# Editing a nanobody against a Streptomycetaceae AIM24 protein

The target is a Biogenesis AIM24 protein from Streptomycetaceae, possibly a single domain of it: MIEELGDRWLIRLRGNPVLAVRRTEAALSVTFADEVVLTIAGPALLTEGPATAPGAAAVTGDGWGRLVGSTVLSAVAFKSGALRLVFSTGHHLNVGGAEPGTEASLQKPGVFCWSCRPGGSAMEILGAGD

The starting nanobody, numbered sequentially along its chain: QVQLVESGGGLVQAGGSLRLSCAASGRTSSIPSSGWFRQAPGKEREFVAVVVILFDRTDYAHSVKGRFTISRDNAKNTVYLQMNSLKPEDTAVYYCAVKAFGDDGGLKYYWGQGTQVTVSS

Backbone model:
């Protein structure tokens, strides 16, 4: 499920569908199959294509709902503190940081939990989760 | 490739107010958060305030809560710091900062050049 590299963790979610996106005033969650949940209560950026591409712009409002029914193409947790997911729609999602106001997690219960808080991020590997 | 320019600093008596502005240019459409930091002479740079863009949520250092307010104008790519009830210990150079996501998974800070705030007693 989780493969460690020198500067990042690879998270084997390729092909996992997005089932729901919920947004409140204070938090956003993306629910995937297999009990995988991303919870965001801090900095995050959803873009069409890479966030660093010329002309990149944040997707706002109801545009997050376009992820429903898409699948994950890649999921990477960088040891620098960011999480990036790429979706079959071509959207890129970047989450995290280490500054005040940072809060997020991506987890599959009993298998792994990635989280970030002010001061940094952590990856916990709890089980084999094939 | 984000440039930040602060303005609005100056000299003010204790109890007074100032409003700082931070105008952003360049790749401003993909900034997830904006904030203010300050550095007094001989001290380390310290956090003052942040706004998380996705939720328009603000957070503050304890020393400024209730006196300072961060806000933003999306149309102008500008972030403001309203500073009320200023104290001599608020004297510092104030820096605007943004954090952006990099291609190689790095998080990059972009900083303004700073604006001086001096509070006399």
């Amino acid at each position: 499920m989780i493969e460690e590299l020198g500067d990042r963790w690879l998270i084997r979610l390729r092909g996992n569908p997005v089932l729901a996106v919920r947004r409140t005033e204070a938090a956003l969650s993306v629910t995937f199959a297999d009990e995988v949940v991303l919870t965001i209560a801090g900095p995050a950026l959803l873009t069409e294509g890479p966030a660093t591409a010329p002309g990149a712009a944040a997707v706002t409002g109801d545009g997050w709902g376009r992820l429903v029914g898409s699948t994950v193409l890649s999921a990477v947790a960088f040891k620098s503190g960011a999480l990036r997911l790429v979706f079959s729609t071509g959207h890129h999602l970047n989450v995290g940081g280490a500054e005040p106001g940072t809060e997020a997690s991506l987890q599959k219960p009993g298998v792994f939990c990635w989280s970030c808080r002010p001061g940094g991020s952590a990856m916990e590997i709890l089980g084999a989760g094939d | 490739q984000v440039q930040l320019v602060e303005s609005g600093g100056g000299l003010v008596q204790a109890g007074g107010s100032l409003r700082l502005s931070c105008a952003a240019s360049g790749r401003t459409s993909s900034i997830p958060s904006s904030g203010w930091f300050r550095q007094a002479p001989g001290k380390e740079r310290e956090f003052v305030a942040v706004v998380v863009i996705l939720f328009d949520r603000t957070d503050y250092a304890h020393s400024v809560k209730g006196r300072f307010t961060i806000s933003r104008d999306n149309a102008k790519n500008t972030v403001y710091l309203q500073m009320n009830s200023l104290k001599p210990e608020d004297t510092a150079v104030y820096y605007c900062a943004v954090k952006a996501f990099g291609d190689d998974g790095g998080l990059k800070y972009y900083w303004g050049q700073g604006t001086q705030v001096t509070v006399s007693s």

Every structure and outcome here comes from computation, not from an assay.

## CDR2 and the region around target A41

The first mutant, R57->Y in the binder's CDR2, is predicted to impair binding sharply. In the starting design, R57 hydrogen bonds to the backbone of target A41 and G101. Arginine is long and flexible, with several hydrogen bond donors at its tip, and a rigid tyrosine ring may be a poor substitute. The mutant cannot be placed reliably on the target, so the starting design remains the current lead.

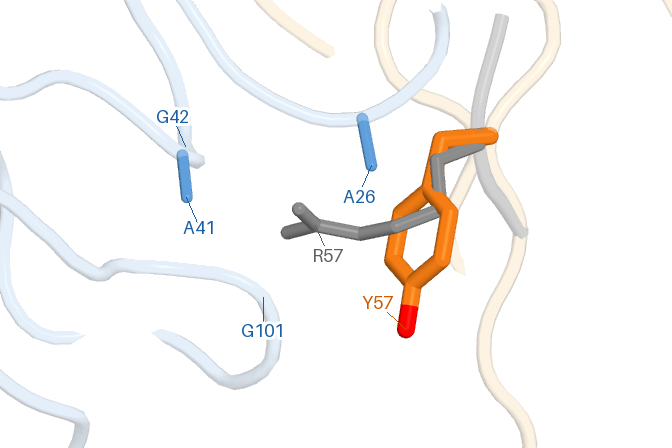
R57->Y, overlaid on the earlier pose, with the old side chain in gray, the new one in orange, and target A26, A41, G42 and G101 in blue. Throughout, dashed lines are the polar contacts of just the one model drawn; the description keeps to bonds found in a majority of the models.

Combining V52->Y and F55->H in CDR2 with G102->T in CDR3 is predicted to impair binding. Binder F55 lies against a largely nonpolar patch formed by target A26, A27, L28, I40, A41 and G42, whereas the smaller, more polar histidine rests only on target R23. Binder V52 touches target G42 and P43, but tyrosine keeps just P43. Binder T102 preserves the backbone hydrogen bond to target R84. Leaving the nonpolar patch is a plausible cost, though the edits are not tested separately.

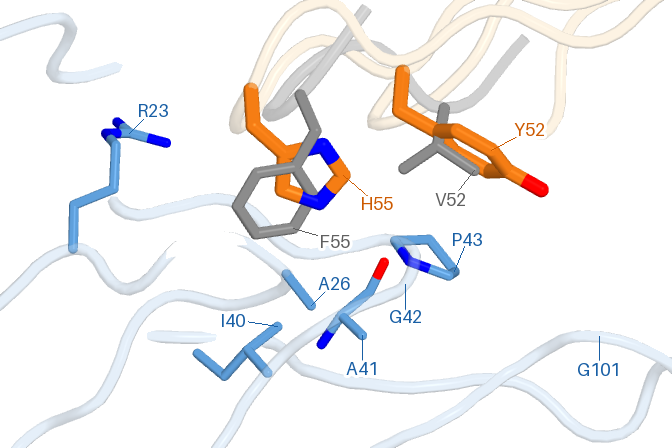
F55->H and V52->Y, shown with target R23, A26, I40, A41, G42 and P43.

The next mutant pairs R27->Q in CDR1 with F55->I and R57->F, and the prediction is that it greatly impairs binding. It alters the binder's hydrogen bond donor to the target T52 backbone, the ring on the nonpolar patch, and the arginine that reaches target A41 and G101. No dependable complex emerges to show which change matters most.

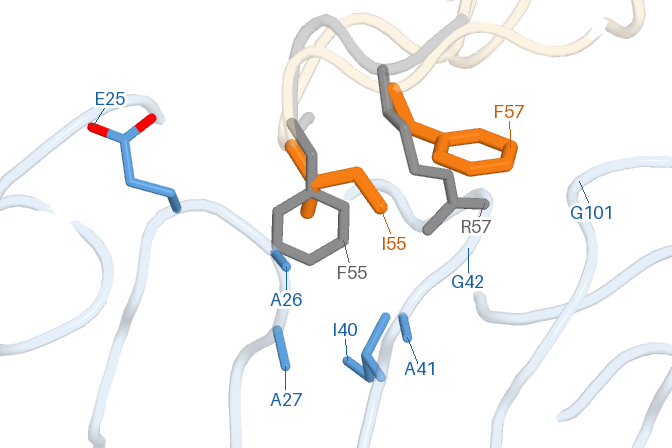
F55->I and R57->F, overlaid on the earlier pose, near target A26, A27, I40, A41 and G101.

F55->L together with K99->H in CDR3 is also predicted to impair binding severely. Leucine is hydrophobic but lacks the broad, flat face of phenylalanine. Histidine is short and mostly uncharged at neutral pH, so it is unlikely to reproduce the salt bridge from binder K99 to target E99. Either could contribute, but the modelled arrangement is too uncertain to tell.

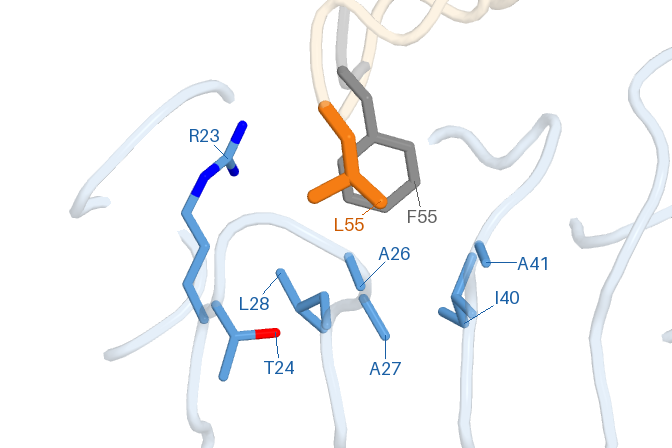
F55->L, shown with target R23, A26, A27, L28, I40 and A41.

With R57->V alone, the mutant is predicted to impair binding by a wide margin. Valine has neither the reach nor the side chain donors to bond with the backbone of target A41 and G101, and the binder finds no convincing position. Since a small hydrophobic residue fares as poorly as tyrosine, excess bulk is unlikely to be the whole explanation.

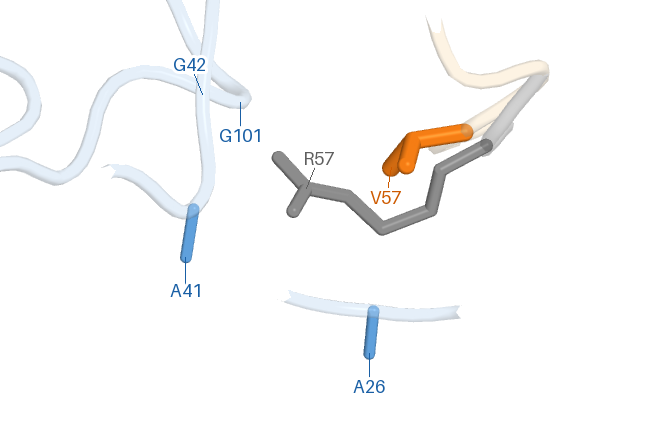
R57->V, overlaid on the earlier pose, beside target A26, A41, G42 and G101.

A mutant carrying S30->N in CDR1, L54->Y in CDR2 and G105->Y in CDR3 is predicted to impair binding heavily. In the current lead, S30 only grazes the target, L54 leans on target W64 while its backbone bonds to target R23, and the G105 backbone bonds to target S80. All the replacements are larger, and losing glycine also restricts the shapes a loop can take. Crowding or a distorted loop is possible, but there is no trustworthy structure to check. The starting design is still the current lead.

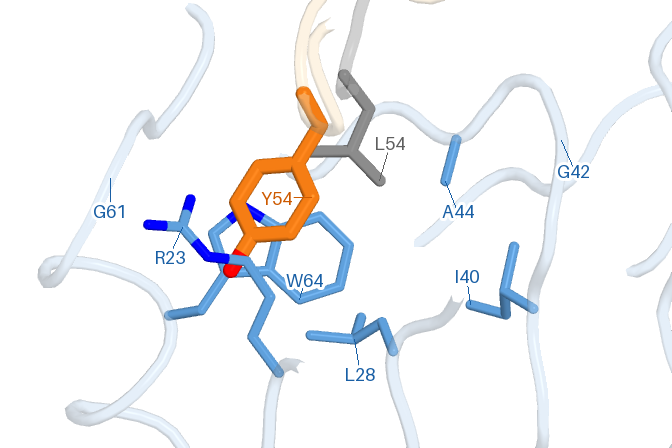
L54->Y, shown with target R23, L28, I40 and W64.

## The loop around target E99 and the flanking contacts

The CDR3 edits K99->R, G102->A and L107->Y are together predicted to improve binding. Binder R99 keeps the salt bridge to target E99, adds a hydrogen bond to the target G96 backbone, and touches target P43. Where binder L107 meets only target G97, tyrosine lies across G96 and G97 and hydrogen bonds to the backbone of target G81 and G97. Glycines leave the backbone exposed, which suits a flat ring bearing a hydroxyl. Binder A102 retains the backbone bond to target R84.

The gain belongs to the edits as a group, and all are carried forward in what is now the current lead.

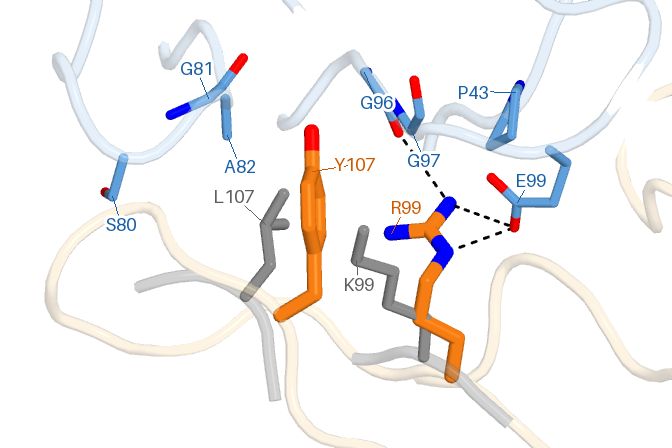
L107->Y and K99->R, shown with target P43, G81, G96, G97 and E99.

On this background, R57->I is predicted to impair binding strongly. Isoleucine nestles against target A26 and A41 but gives up the hydrogen bonds to the backbone of target A41 and G101. Nearby, binder F55 slips off target G42, and in CDR3, D104 loses its backbone bond to target S80. Hydrophobic contact apparently cannot replace what a long, charged side chain offers here, in keeping with the tyrosine and valine mutants.

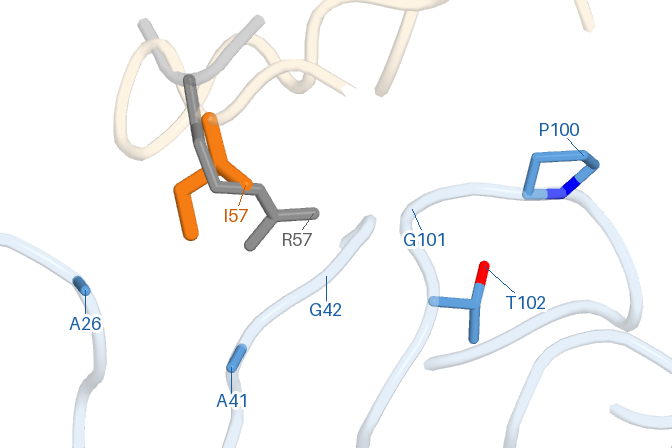
R57->I, shown with target A26, A41, G42 and G101.

D59->Y in CDR2, made along with the reversion R99->K, is predicted to improve binding. Binder D59 touches target P100, and tyrosine extends that contact to target G101. Aromatic rings often stack well against proline, and this edit also removes a negative charge near an acidic target loop. Binder K99 holds the salt bridge to target E99 but drops arginine's other contacts.

Binder R57 also lets go of target A41 and G101, so those particular bonds seem dispensable in this setting. The mutant becomes the current lead, with both edits.

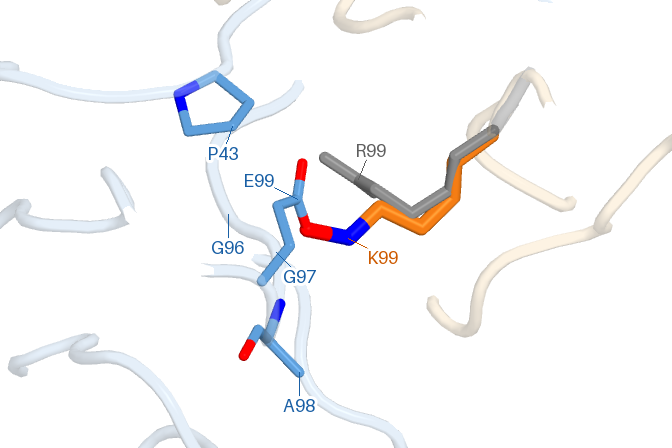
R99->K, shown with target P43, G96, G97 and E99.

R27->H in CDR1 is predicted to leave binding about the same. In the current lead, R27 hydrogen bonds to the backbone of target A51, T52 and A53, while histidine bonds to the backbone of target A56 instead. This target loop seems to offer alternative partners for a polar side chain. With no clear gain, R27 stays.

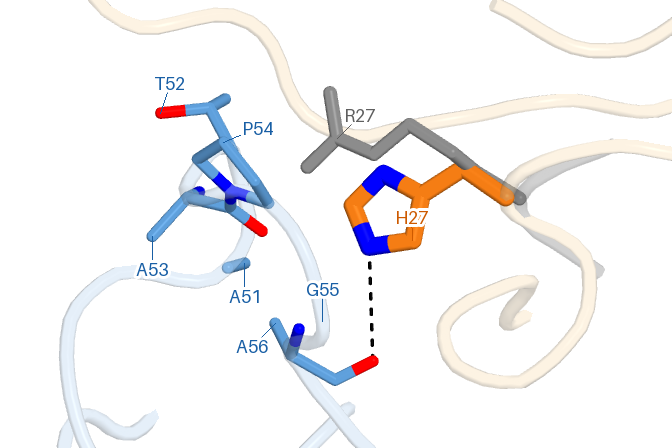
R27->H, shown with target A51, T52, A53 and A56.

Restoring arginine with K99->R, this time as a lone edit, is predicted to improve binding. Both side chains form the salt bridge to target E99, but arginine also reaches the target G96 backbone. Its broad guanidinium group can serve several partners at once, which probably explains the advantage. Elsewhere, binder Y107 gains a hydrogen bond to the target A82 backbone, and binder S33 settles against target E99.

This mutant is now the current lead. It differs from the earlier R99-containing lead only by D59->Y, so the comparison also supports tyrosine at binder position 59.

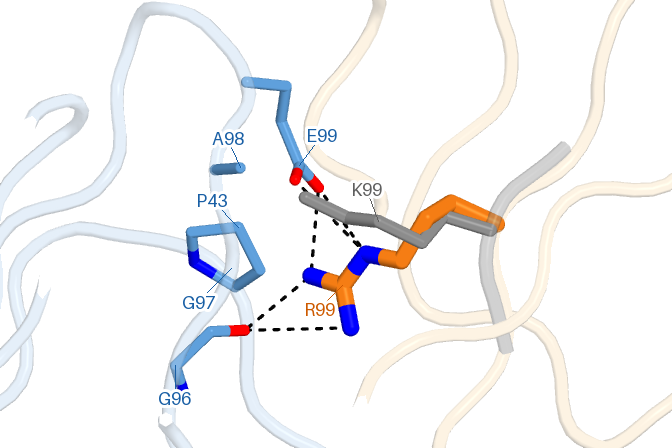
K99->R, shown with target G96, G97 and E99.

## The nonpolar patches around target I40 and L45

The mutant F55->S is predicted to impair binding drastically. In the current lead, F55 covers target A27, L28, I40, A41 and G42, whereas serine makes no lasting contact with the target. Neighbouring binder L54 also loses its backbone bond to target R23. As a single edit, this is the clearest evidence that the patch needs a substantial side chain, which may also hold CDR2 in place.

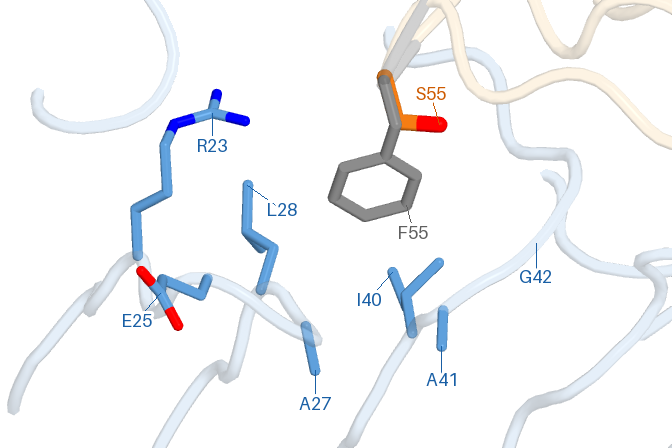
F55->S, shown with target R23, A27, L28, I40, A41 and G42.

When F55->R is combined with D104->S in CDR3, the mutant is predicted to impair binding markedly. Binder R55 hydrogen bonds to the backbone of target T24, E25 and A26 and touches A26 and A27, but it abandons target L28, I40, A41 and G42. Binder S104 loses the backbone bond to target S80 and only brushes that region. The edits cannot be separated, but the new polar contacts evidently do not make up for what is lost.

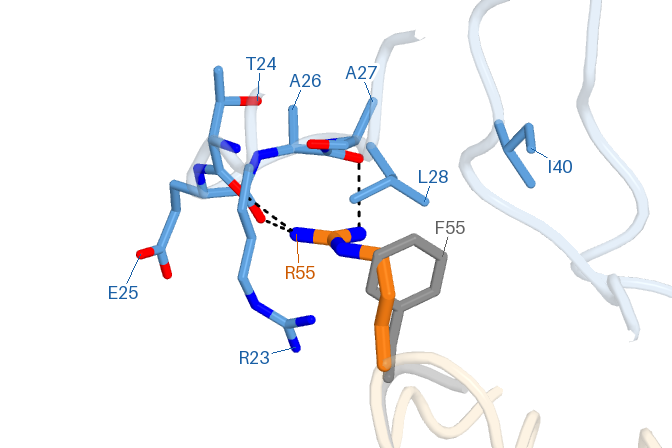
F55->R, shown with target T24, E25, A26, A27, L28 and I40.

Enlarging a CDR3 ring with F101->W is predicted to impair binding considerably. Binder F101 sits among target A44, L45, A82, N94, V95 and G96. Tryptophan keeps most of these neighbours, trades A82 for target P43, and adds a hydrogen bond to the target G96 backbone, while binder S33 eases off target E99. The contacts do not explain so large a drop, although the bigger ring may strain a snug site.

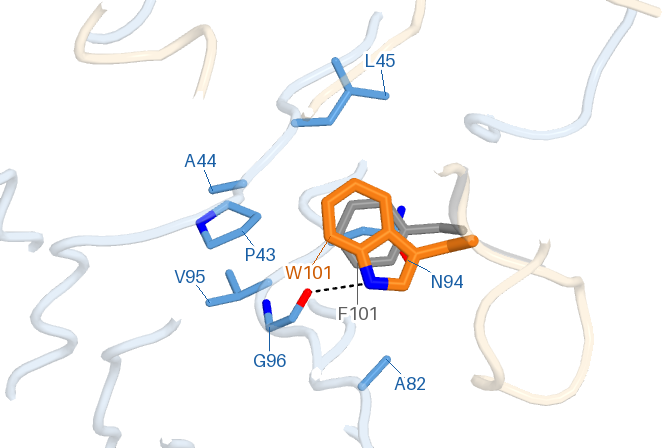
F101->W, shown with target P43, A44, L45, A82, N94, V95 and G96.

The combination of L54->Y, F101->N and Y107->F is predicted to impair binding steeply. It enlarges the binder residue against target W64, puts a small polar group in the site beside target L45, and removes the binder hydroxyl available to the backbone around target G81 and G97. The mutant has no credible docked structure, so the loss cannot be assigned to any one edit.

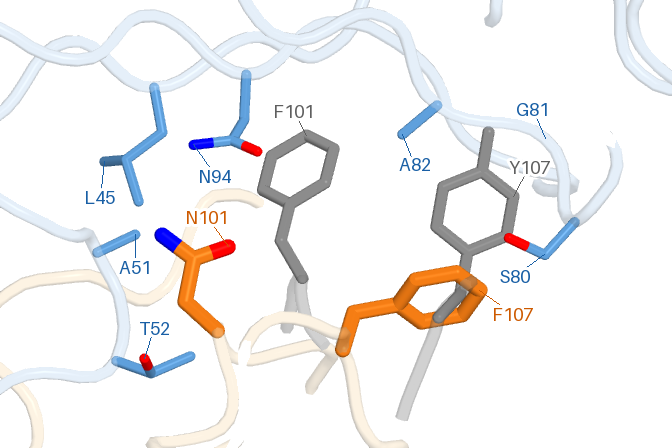
Y107->F and F101->N, overlaid on the earlier pose, near target L45, S80, G81, A82 and N94.

## The whole interface

The best design carries D59->Y, K99->R, G102->A and L107->Y. It is predicted to bind far better than the starting nanobody, and its interface is modelled with confidence.

Its sequence is: QVQLVESGGGLVQAGGSLRLSCAASGRTSSIPSSGWFRQAPGKEREFVAVVVILFDRTYYAHSVKGRFTISRDNAKNTVYLQMNSLKPEDTAVYYCAVRAFADDGGYKYYWGQGTQVTVSS

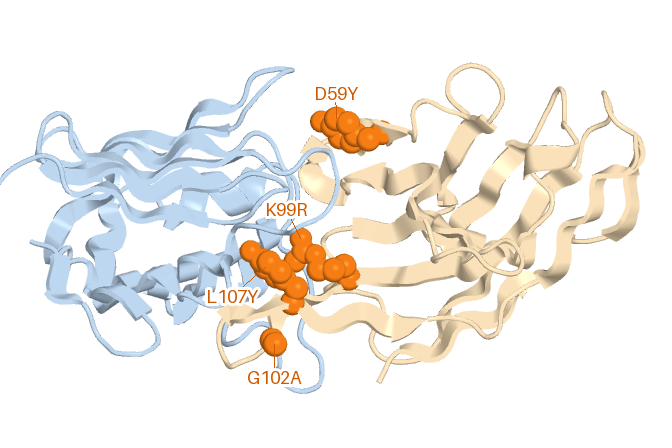
The final complex, with the target in pale blue, the binder in pale orange, and the side chains that differ from the start as orange spheres.

The predictions favor phenylalanine at binder position 55, on the patch around target L28 and I40, and at binder position 101, beside target L45 and V95. They also favor arginine at binder position 99, where it engages both target E99 and the G96 backbone, and at binder position 57, which ends up against target E25 and A26.

Tyrosine suits the exposed target loops. Binder Y59 covers target P100 and G101, and binder Y107 spreads over target G81, A82, G96 and G97, although its benefit is seen only alongside other edits. The backbone of binder residues 102 to 106 bonds to target S80, A82 and R84, so that loop shape is probably worth preserving. Binder position 27 is more forgiving, accepting histidine as well as arginine.

The predictions argue against hydrophobic replacements for binder R57, small or polar replacements for binder F55, and a larger ring in place of binder F101. Added hydrogen bonds do not rescue the mutants that give up either phenylalanine.